User: The target is Immunity protein 50 from Paenibacillus, possibly just one domain of it: MKITTFIEEFDLHDSLLENISINGEKLVLDIDLCNWRQKNYSPEEDEMKVIKVTFENVQNYHLDSTNDTVDSDSILEISCTDVDSSSTSKDIKIVFEGEGDIKIMTFRSDNVTVE

The starting design is an antibody Fv: VH: EVQLQESGPSLVKPSQTLSLTCSVTGDSINVFIISWIRKFPGNKLEYMGYIGYAGNTKYHPSLKSRISITRDTSKNQHYLQLSSVTTEDTATYYCANLHRNYWGEGTLVTVSA VL: DIVLTQSPATLSVTPGDSVSLSCRASQSVGTLLHWYQQKSHESPRLLIKYANIARSGIPSRFSGSGSGTDFTLSINSVETEDFGMYFCQQREINPWTFGGGTKLEIK

The two are predicted to dock like this:
């Protein structure tokens, strides 16, 4: 799906970032999603749901952190900005918090899948 | 830092209701899921159930007729009630946020005549 | 209920030995299997989450592997501080369940 569609469809606030892995041009995030915050949530479902989020064609990956580990870090926000008016790629920023540290992940990508 | 602390009576008589409180304190008190776990003599752990952010509860089927997990969000407190206890309910009781890996210190409750 | 069978029940070792602890689930739990350590008079301490992801601050001698029904916690070169109880927990199917535990003790 498009990056903007993903950001609109998924509310990542307070979801837990459990793992970050980079494999070639793919960035994979293992997330324990706050399912109860999602648009289509029903009370019969579990309130937390494990998902795998894969960003494709990743460039310019950077993690601004004094701690290089992730351990159930709380996602505070995800946002994107246009690269230019003709590009499908977005510059993506994910802000998360763990062990008293604010961490900022930035990268460029044009496509994301959720499984 | 978030801290969890169990409190309540250490001795309960058979057929009574065991009642425990989990107090949540710390810089971030947005604790949305609290589970209750007990450890029996002999080191066996049992997951008892939880209350979620939206207030939904899920209980272990073996306890479903006797257990109630509730909360008061204005006090940052969660409550466990277990009715009709027997000596087999003697255990150390923990409250925890398993998703964020916060555990209370545990409180020993002895059920004895 | 998902039964988690841990073996051996007790493992007696000398510091410096390498050991493997087994957890077998009665049906598949995918990778939603966690490992805890519990020492006497302490709360459980999460070591490994989601089968193979070590929690921050856990010594590198601890590692996890497996998926589905068969899971292993490995401790490379056991230290004296590692003695205690080890539990697996599944979070795939309600009710969540723990294994019966493995006691790691000094020989």
């Amino acid at each position: 799906m498009k990056i903007t569609t993903f950001i609109e469809e998924f509310d990542l606030h307070d979801s837990l970032l459990e793992n970050i892995s980079i494999n070639g041009e793919k960035l994979v995030l293992d997330i324990d999603l706050c399912n109860w915050r999602q648009k289509n949530y029903s009370p019969e479902e579990d309130e937390m749901k494990v998902i795998k989020v894969t960003f494709e064609n990743v460039q310019n990956y950077h993690l601004d952190s004094t701690n290089d580990t992730v351990d159930s870090d709380s996602i505070l926000e995800i946002s994107c900005t246009d690269v230019d008016s003709s590009s499908t790629s977005k510059d993506i920023k994910i802000v998360f918090e763990g062990e008293g540290d604010i961490k900022i992940m930035t990268f460029r990508s044009d496509n994301v899948t959720v499984e | 830092e978030v801290q969890l602390q169990e409190s309540g009576p250490s001795l309960v008589k058979p057929s009574q209701t065991l009642s425990l409180t989990c107090s949540v304190t710390g810089d971030s008190i947005n604790v949305f899921i609290i589970s209750w776990i007990r450890k029996f003599p002999g080191n066996k752990l049992e997951y008892m159930g939880y209350i979620g952010y939206a207030g939904n509860t899920k209980y272990h089927p073996s306890l479903k007729s006797r257990i109630s997990i509730t909360r008061d969000t204005s006090k940052n407190q969660h409550y466990l009630q277990l009715s009709s206890v027997t000596t087999e309910d003697t255990a150390t009781y923990y409250c925890a946020n398993l998703h964020r890996n916060y555990w209370g210190e545990g409180t020993l409750v002895t059920v004895s005549a | 209920d998902i039964v988690l069978t841990q073996s051996p029940a007790t493992l007696s070792v000398t510091p410096g030995d390498s050991v493997s602890l087994s957890c077998r689930a009665s049906q598949s739990v995918g990778t939603l299997l966690h490992w805890y350590q519990q020492k006497s008079h302490e709360s459980p301490r999460l070591l490994i989450k989601y089968a193979n992801i070590a929690r921050s601050g856990i010594p590198s001698r601890f590692s996890g592997s497996g998926s589905g029904t068969d899971f292993t916690l490995s401790i490379n070169s056991v230290e004296t501080e590692d003695f205690g109880m080890y539990f697996c927990q599944q979070r795939e199917i309600n009710p969540w369940t723990f294994g019966g535990g493995t006691k790691l003790e000094i020989k």

How does it sit?

Expert: It covers a largely acidic surface with a few hydrophobic patches. Light Lys49, light Arg55 and heavy Lys58 form salt bridges among the target's Glu18, Asp46 and Asp71. Heavy Tyr53 lies against target Trp36, heavy Ile33 and His99 against target Met48, and light Leu32 and Tyr50 against target Val50.

Numbering runs sequentially along each chain, without an antibody scheme. Every structure and binding outcome here comes from computation, not experiment. Each step is compared with the baseline, the best design so far.

User: The first step combines light Lys49His, Ile53Met and Ser56Lys. Light Lys49 pairs with target Glu18 and Asp71, Ile53 touches target Asn19, and Ser56 hydrogen-bonds to target Thr69, Asp71 and Glu99. What happens?

Expert: The predicted effect is negative, and no reliable pose emerges. Histidine is mostly uncharged and may fail to replace the lysine's salt bridges, but the mutations cannot be judged separately. The starting design remains the baseline.

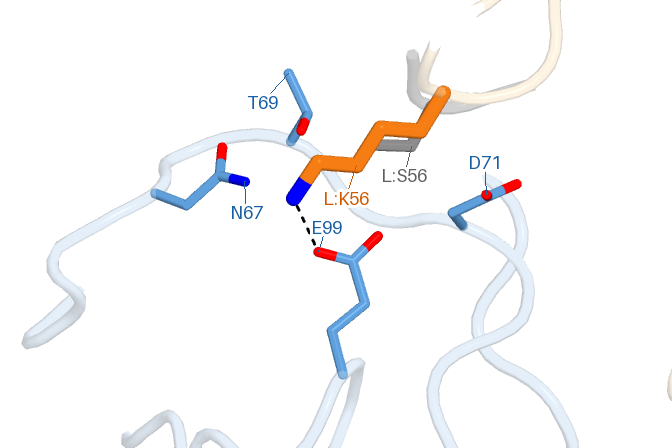
Light Ser56Lys near target Thr69, Asp71 and Glu99, with the old side chain gray, the new one orange and target residues blue. Here and below, any dashes link polar atoms that lie close in one sampled model; a bond that most other predictions lack is treated as absent in the text.

User: Light Leu32 rests against target Val50. What about Leu32Phe?

Expert: This has a negative predicted effect and leaves the binder's placement uncertain. The ring may suit that patch less well than leucine, though no contact confirms it.

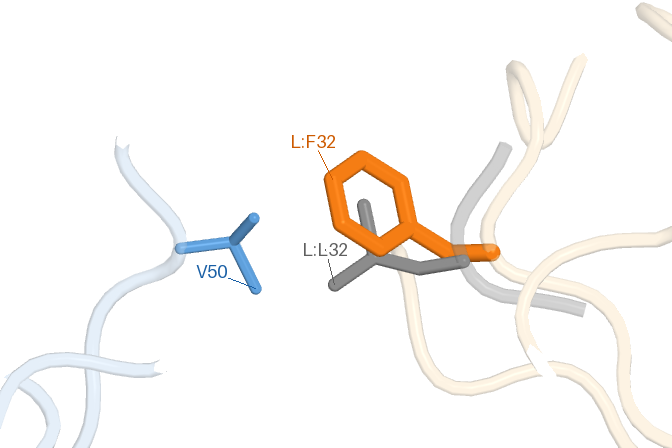
Light Leu32Phe beside target Val50.

User: Light Arg55 forms a salt bridge with target Asp71. How does Arg55Leu fare?

Expert: The prediction is negative, without a dependable pose. Leucine cannot pair with a carboxylate, so the lost charge probably matters.

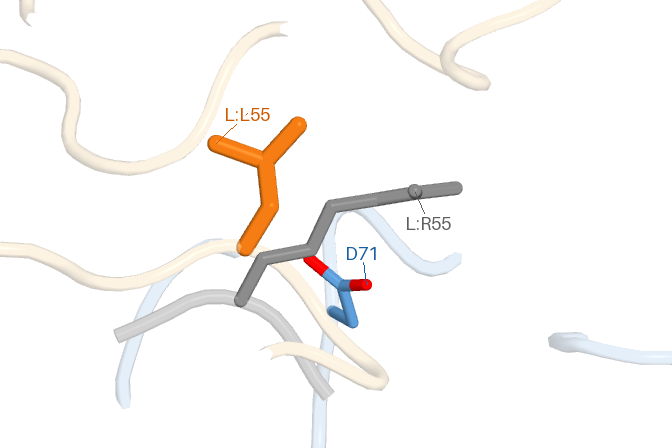
Light Arg55Leu by target Asp71, with the designs superimposed.

User: And light Lys49Ile, at the framework residue bridging target Glu18 and Asp71?

Expert: Its predicted effect is negative, and the complex is poorly defined. A hydrocarbon side chain would leave those neighboring acids without their positive partner.

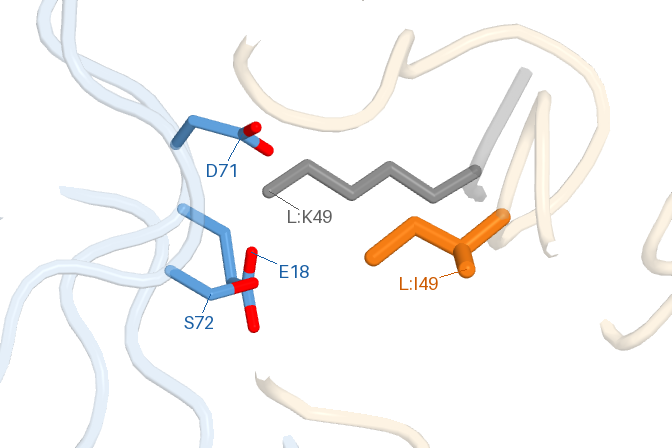
Light Lys49Ile near target Glu18, Asp71 and Ser72, with the designs superimposed.

User: Light Tyr50 lies across target Glu18 and Val50. What does Tyr50Asp do?

Expert: The effect is predicted to be negative, with no trustworthy placement. Aspartate gives up the ring's packing surface and is probably repelled by the target's acids.

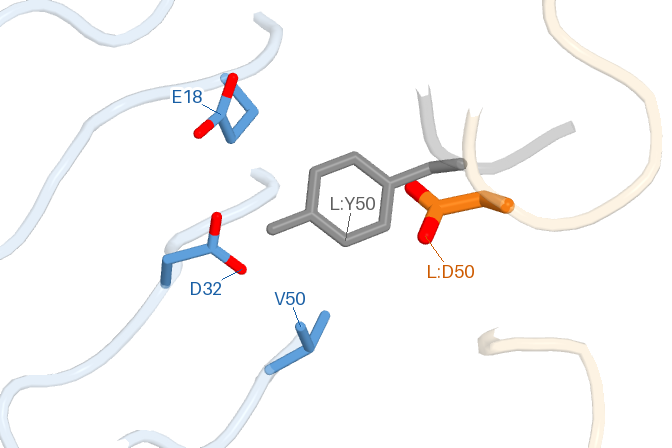
Light Tyr50Asp near target Glu18, Asp32 and Val50.

User: Heavy Ile33 sits against target Met48. How about Ile33Lys?

Expert: The predicted effect comes out negative, and the pose is unresolved. Although the target is acidic, this spot is hydrophobic, and burying a charge there is probably costly.

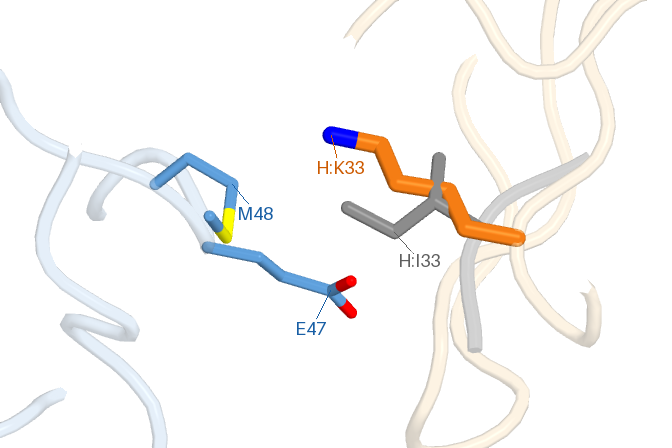
Heavy Ile33Lys beside target Glu47 and Met48.

User: Next come heavy Gly52Leu, heavy Arg100Leu and light Asn94Leu. The glycine grazes target Glu47, the arginine leans on target Leu16, and the asparagine hydrogen-bonds to target Asp46. What results?

Expert: Together they have a negative predicted effect and yield no convincing pose. Crowding at the glycine or the loss of polar groups could be responsible, but this step cannot distinguish them.

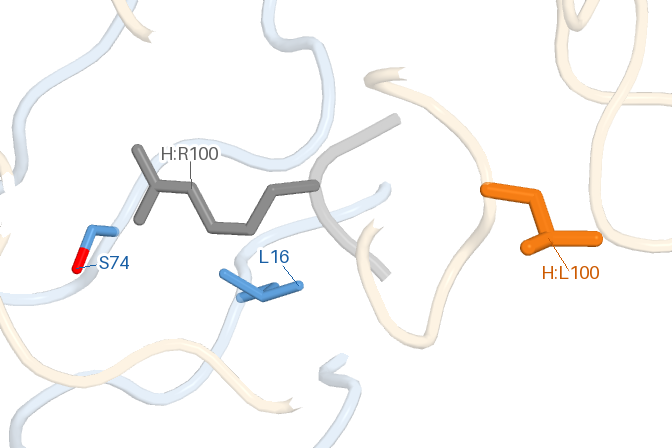
Heavy Arg100Leu near target Leu16 and Ser74, with the designs superimposed.

User: Heavy Asn30 hydrogen-bonds to target Asp14. What about Asn30Leu?

Expert: The predicted effect is positive, making this the new baseline. Heavy Leu30 now nestles against target Leu16, while light Ser56 loses its hydrogen bond to target Glu99. The hydrophobic contact seems to outweigh the lost bonds, perhaps because exposed polar groups can bond to water instead.

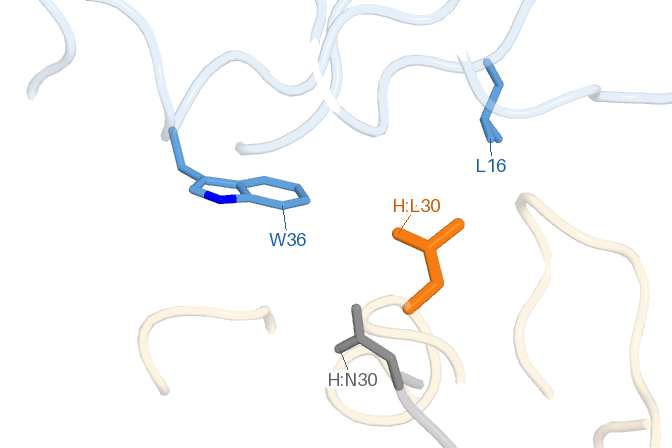
Heavy Asn30Leu near target Leu16 and Trp36, with the designs superimposed.

User: Heavy Lys58 has a salt bridge to target Asp46. What does Lys58Arg bring?

Expert: The predicted effect is about neutral, so the baseline keeps lysine. Arginine retains the bridge, lies against target Asp46 and hydrogen-bonds to the backbone of target Glu44. The shared positive charge appears to count for more than those additions.

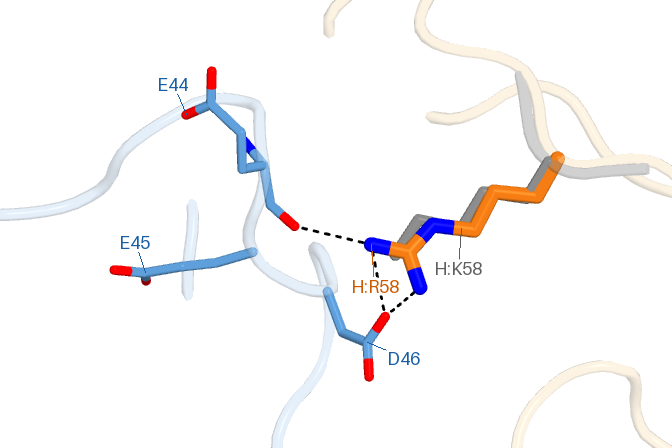
Heavy Lys58Arg near target Glu44, Glu45 and Asp46.

User: What if light Lys49, the partner of target Glu18 and Asp71, undergoes Lys49Tyr?

Expert: The predicted effect is strongly negative, and no clear binding position is found. Like isoleucine, tyrosine lacks the charge these acids seem to need, and its ring may also crowd them.

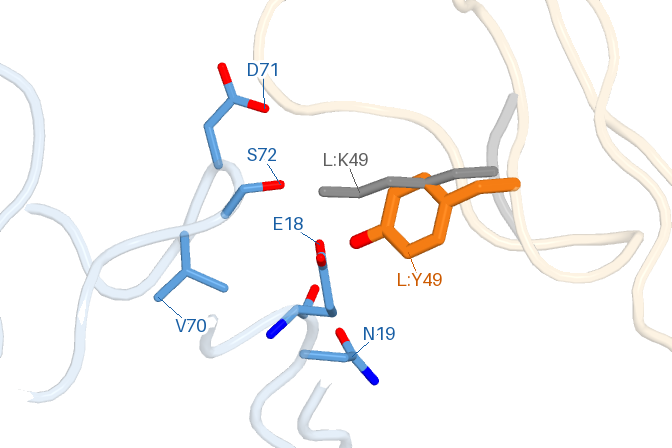
Light Lys49Tyr near target Glu18, Asp71 and Ser72, with the designs superimposed.

User: Heavy Gly52 only brushes target Glu47. How does Gly52Lys do?

Expert: It has a large negative predicted effect, with no credible pose. Despite the nearby acid, there may be no room for a side chain, or the loop may need glycine's backbone freedom.

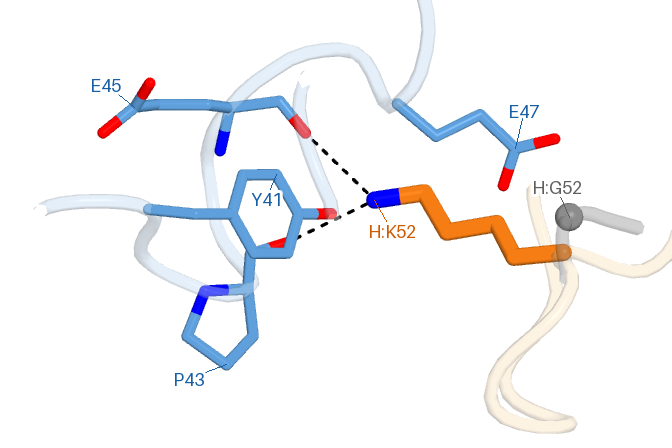
Heavy Gly52Lys near target Tyr41, Glu45 and Glu47.

User: Now take heavy Leu30Phe with light Lys49Tyr and Tyr50Gly. The leucine touches target Leu16, the lysine bridges target Glu18 and Asp71, and the tyrosine covers target Glu18 and Val50. What is the outcome?

Expert: The combined prediction is sharply negative, and the placement is unreliable. Light Lys49Tyr does similar damage alone, so little can be concluded about the other mutations.

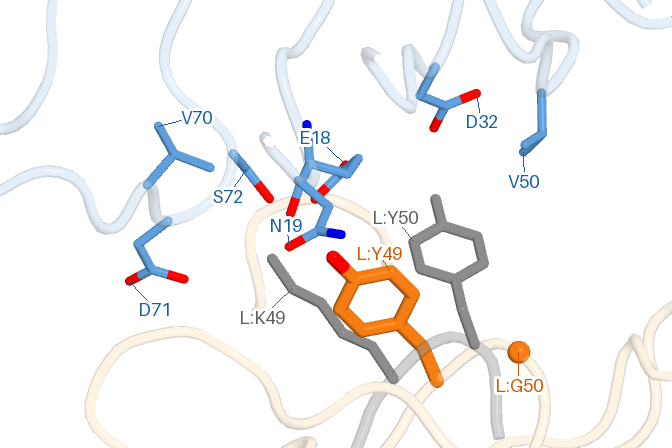
Light Lys49Tyr and Tyr50Gly near target Glu18, Val50 and Asp71, with the designs superimposed.

User: What about heavy Gly52Leu alone, at the glycine that skims target Glu47?

Expert: The predicted effect is heavily negative, again without a settled pose. Charged and hydrophobic replacements fare alike, which suggests a problem of space or loop shape.

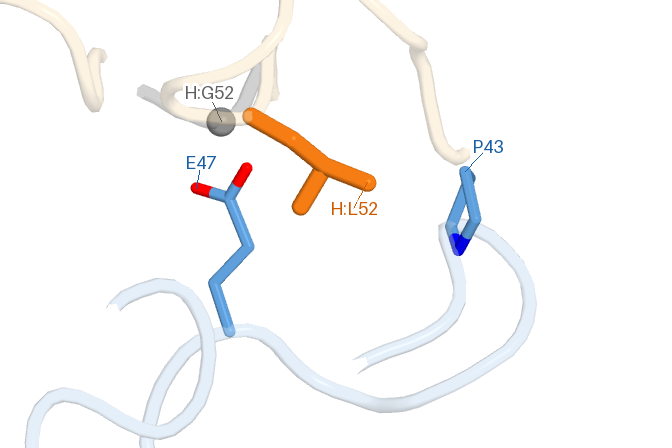
Heavy Gly52Leu beside target Pro43 and Glu47.

User: Heavy Ala54 hydrogen-bonds through its backbone to target Glu47. What does Ala54Leu do?

Expert: It has a positive predicted effect and joins the baseline. The backbone bond stays, and leucine reaches target Trp36, Tyr41 and Glu47. It probably fills space beside the aromatic rings that alanine leaves empty.

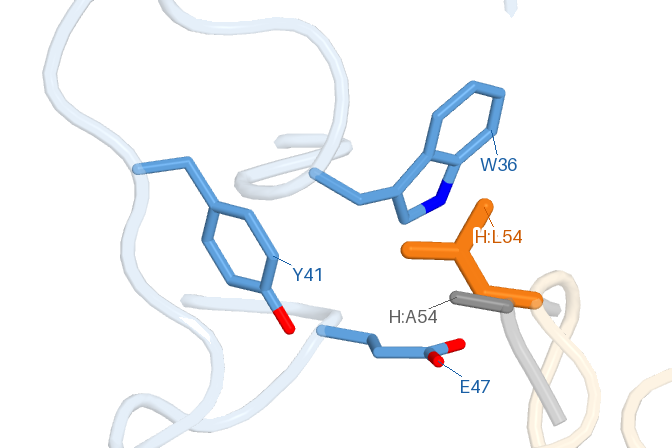
Heavy Ala54Leu among target Trp36, Tyr41 and Glu47.

User: Consider heavy Ile29Val, heavy Asn56Pro and light Ile53Leu together. Heavy Ile29 has no stable target contact, heavy Asn56 grazes target Glu47, and light Ile53 rests on target Asn19. How do they fare?

Expert: The predicted effect is positive, and all three enter the baseline. Heavy Val29 meets target Asp14, heavy Pro56 settles against target Glu47, and light Leu53 keeps the contact with target Asn19. Proline might steady its loop, but no single mutation can be credited.

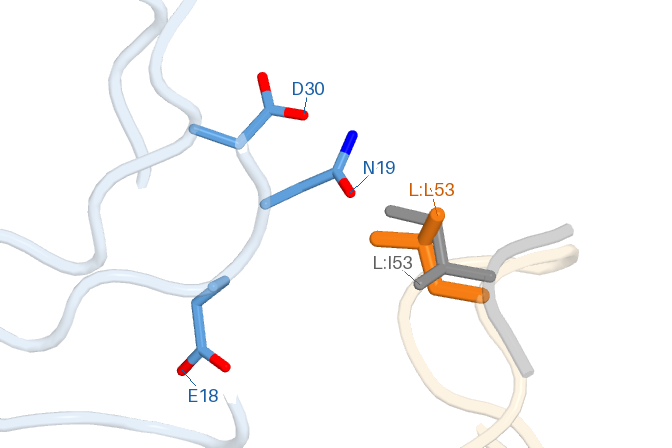
Light Ile53Leu near target Glu18, Asn19 and Asp30.

User: And heavy Gly52Ser, where glycine makes only glancing contact with target Glu47?

Expert: The predicted effect is negative by a wide margin. Serine touches and hydrogen-bonds to target Glu47, but heavy Leu54 loses contact with target Trp36, and heavy Pro56 with target Glu47. Even a small side chain appears to displace the loop, consistent with the lysine and leucine results.

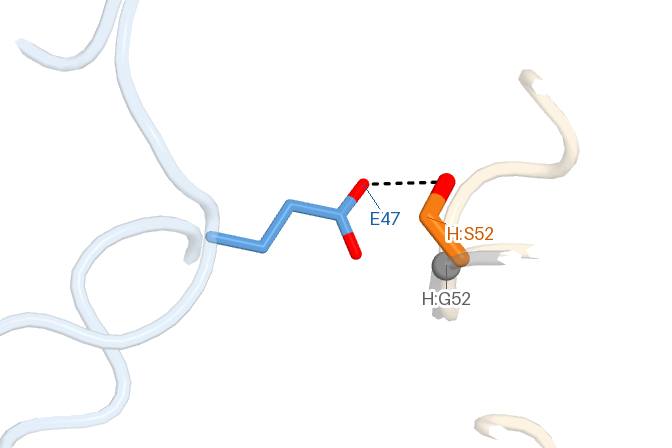
Heavy Gly52Ser beside target Glu47.

User: Heavy Leu54 fits against target Trp36, Tyr41 and Glu47. How about Leu54Tyr?

Expert: Here the prediction is negative, so leucine stays. Tyrosine keeps the aromatic contacts and the backbone bond, and light Ser56 regains its hydrogen bond to target Glu99. However, the packing against target Glu47 disappears, suggesting that a flat ring fills this space less well than branched leucine.

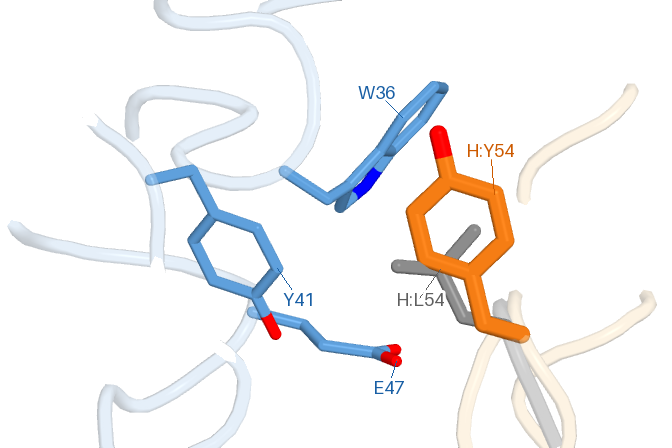
Heavy Leu54Tyr among target Trp36, Tyr41 and Glu47.

User: What about light Leu32Phe, Leu53Ile and Ser56Leu, whose current residues touch target Val50, Asn19 and Asp71, respectively?

Expert: Their joint predicted effect is negative, and the baseline stands. Those contacts all persist, and light Leu56 also reaches target Glu99, so the contacts do not explain the decline. Light Leu32Phe is a suspect given its earlier result, but it is not isolated here.

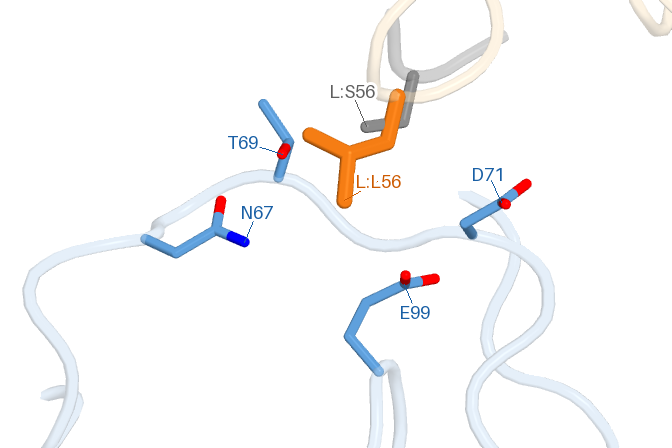
Light Ser56Leu near target Thr69, Asp71 and Glu99.

User: Which design is best overall?

Expert: It carries heavy Ile29Val, Asn30Leu, Ala54Leu and Asn56Pro, plus light Ile53Leu: VH: EVQLQESGPSLVKPSQTLSLTCSVTGDSVLVFIISWIRKFPGNKLEYMGYIGYLGPTKYHPSLKSRISITRDTSKNQHYLQLSSVTTEDTATYYCANLHRNYWGEGTLVTVSA VL: DIVLTQSPATLSVTPGDSVSLSCRASQSVGTLLHWYQQKSHESPRLLIKYANLARSGIPSRFSGSGSGTDFTLSINSVETEDFGMYFCQQREINPWTFGGGTKLEIK

It is predicted to be far better than the starting design, although confidence in its modelled interface is only moderate.

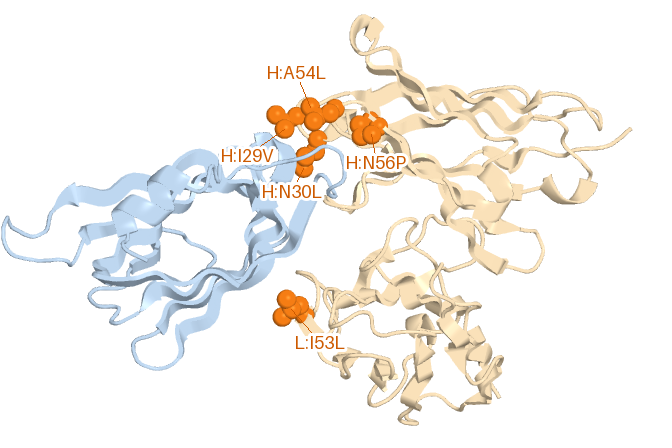
The whole final complex, with the target pale blue, the binder pale orange and side chains that differ from the start as orange spheres.

User: So what does this target want from a binder?

Expert: The predictions favor positive charges placed directly at its acids: light Lys49 at target Glu18 and Asp71, light Arg55 at target Asp71, and lysine or arginine at heavy 58 for target Asp46.

Elsewhere they favor well-fitted hydrophobic side chains. Leucine suits heavy 30 against target Leu16 and heavy 54 against target Trp36 and Tyr41. Heavy Ile33, light Leu32 and light Tyr50 are worth keeping, while heavy Val29, heavy Pro56 and light Leu53 are supported only as a group. Heavy Tyr53, His99 and Arg100 and light Asn94 also contact the target, but none is tested alone.

The predictions argue against removing the light chain's salt bridges, placing lysine at heavy 33 or aspartate at light 50, and swapping leucine for a ring at light 32 or heavy 54. They also favor leaving heavy 52 as glycine, since every replacement there is costly, even one that adds a hydrogen bond.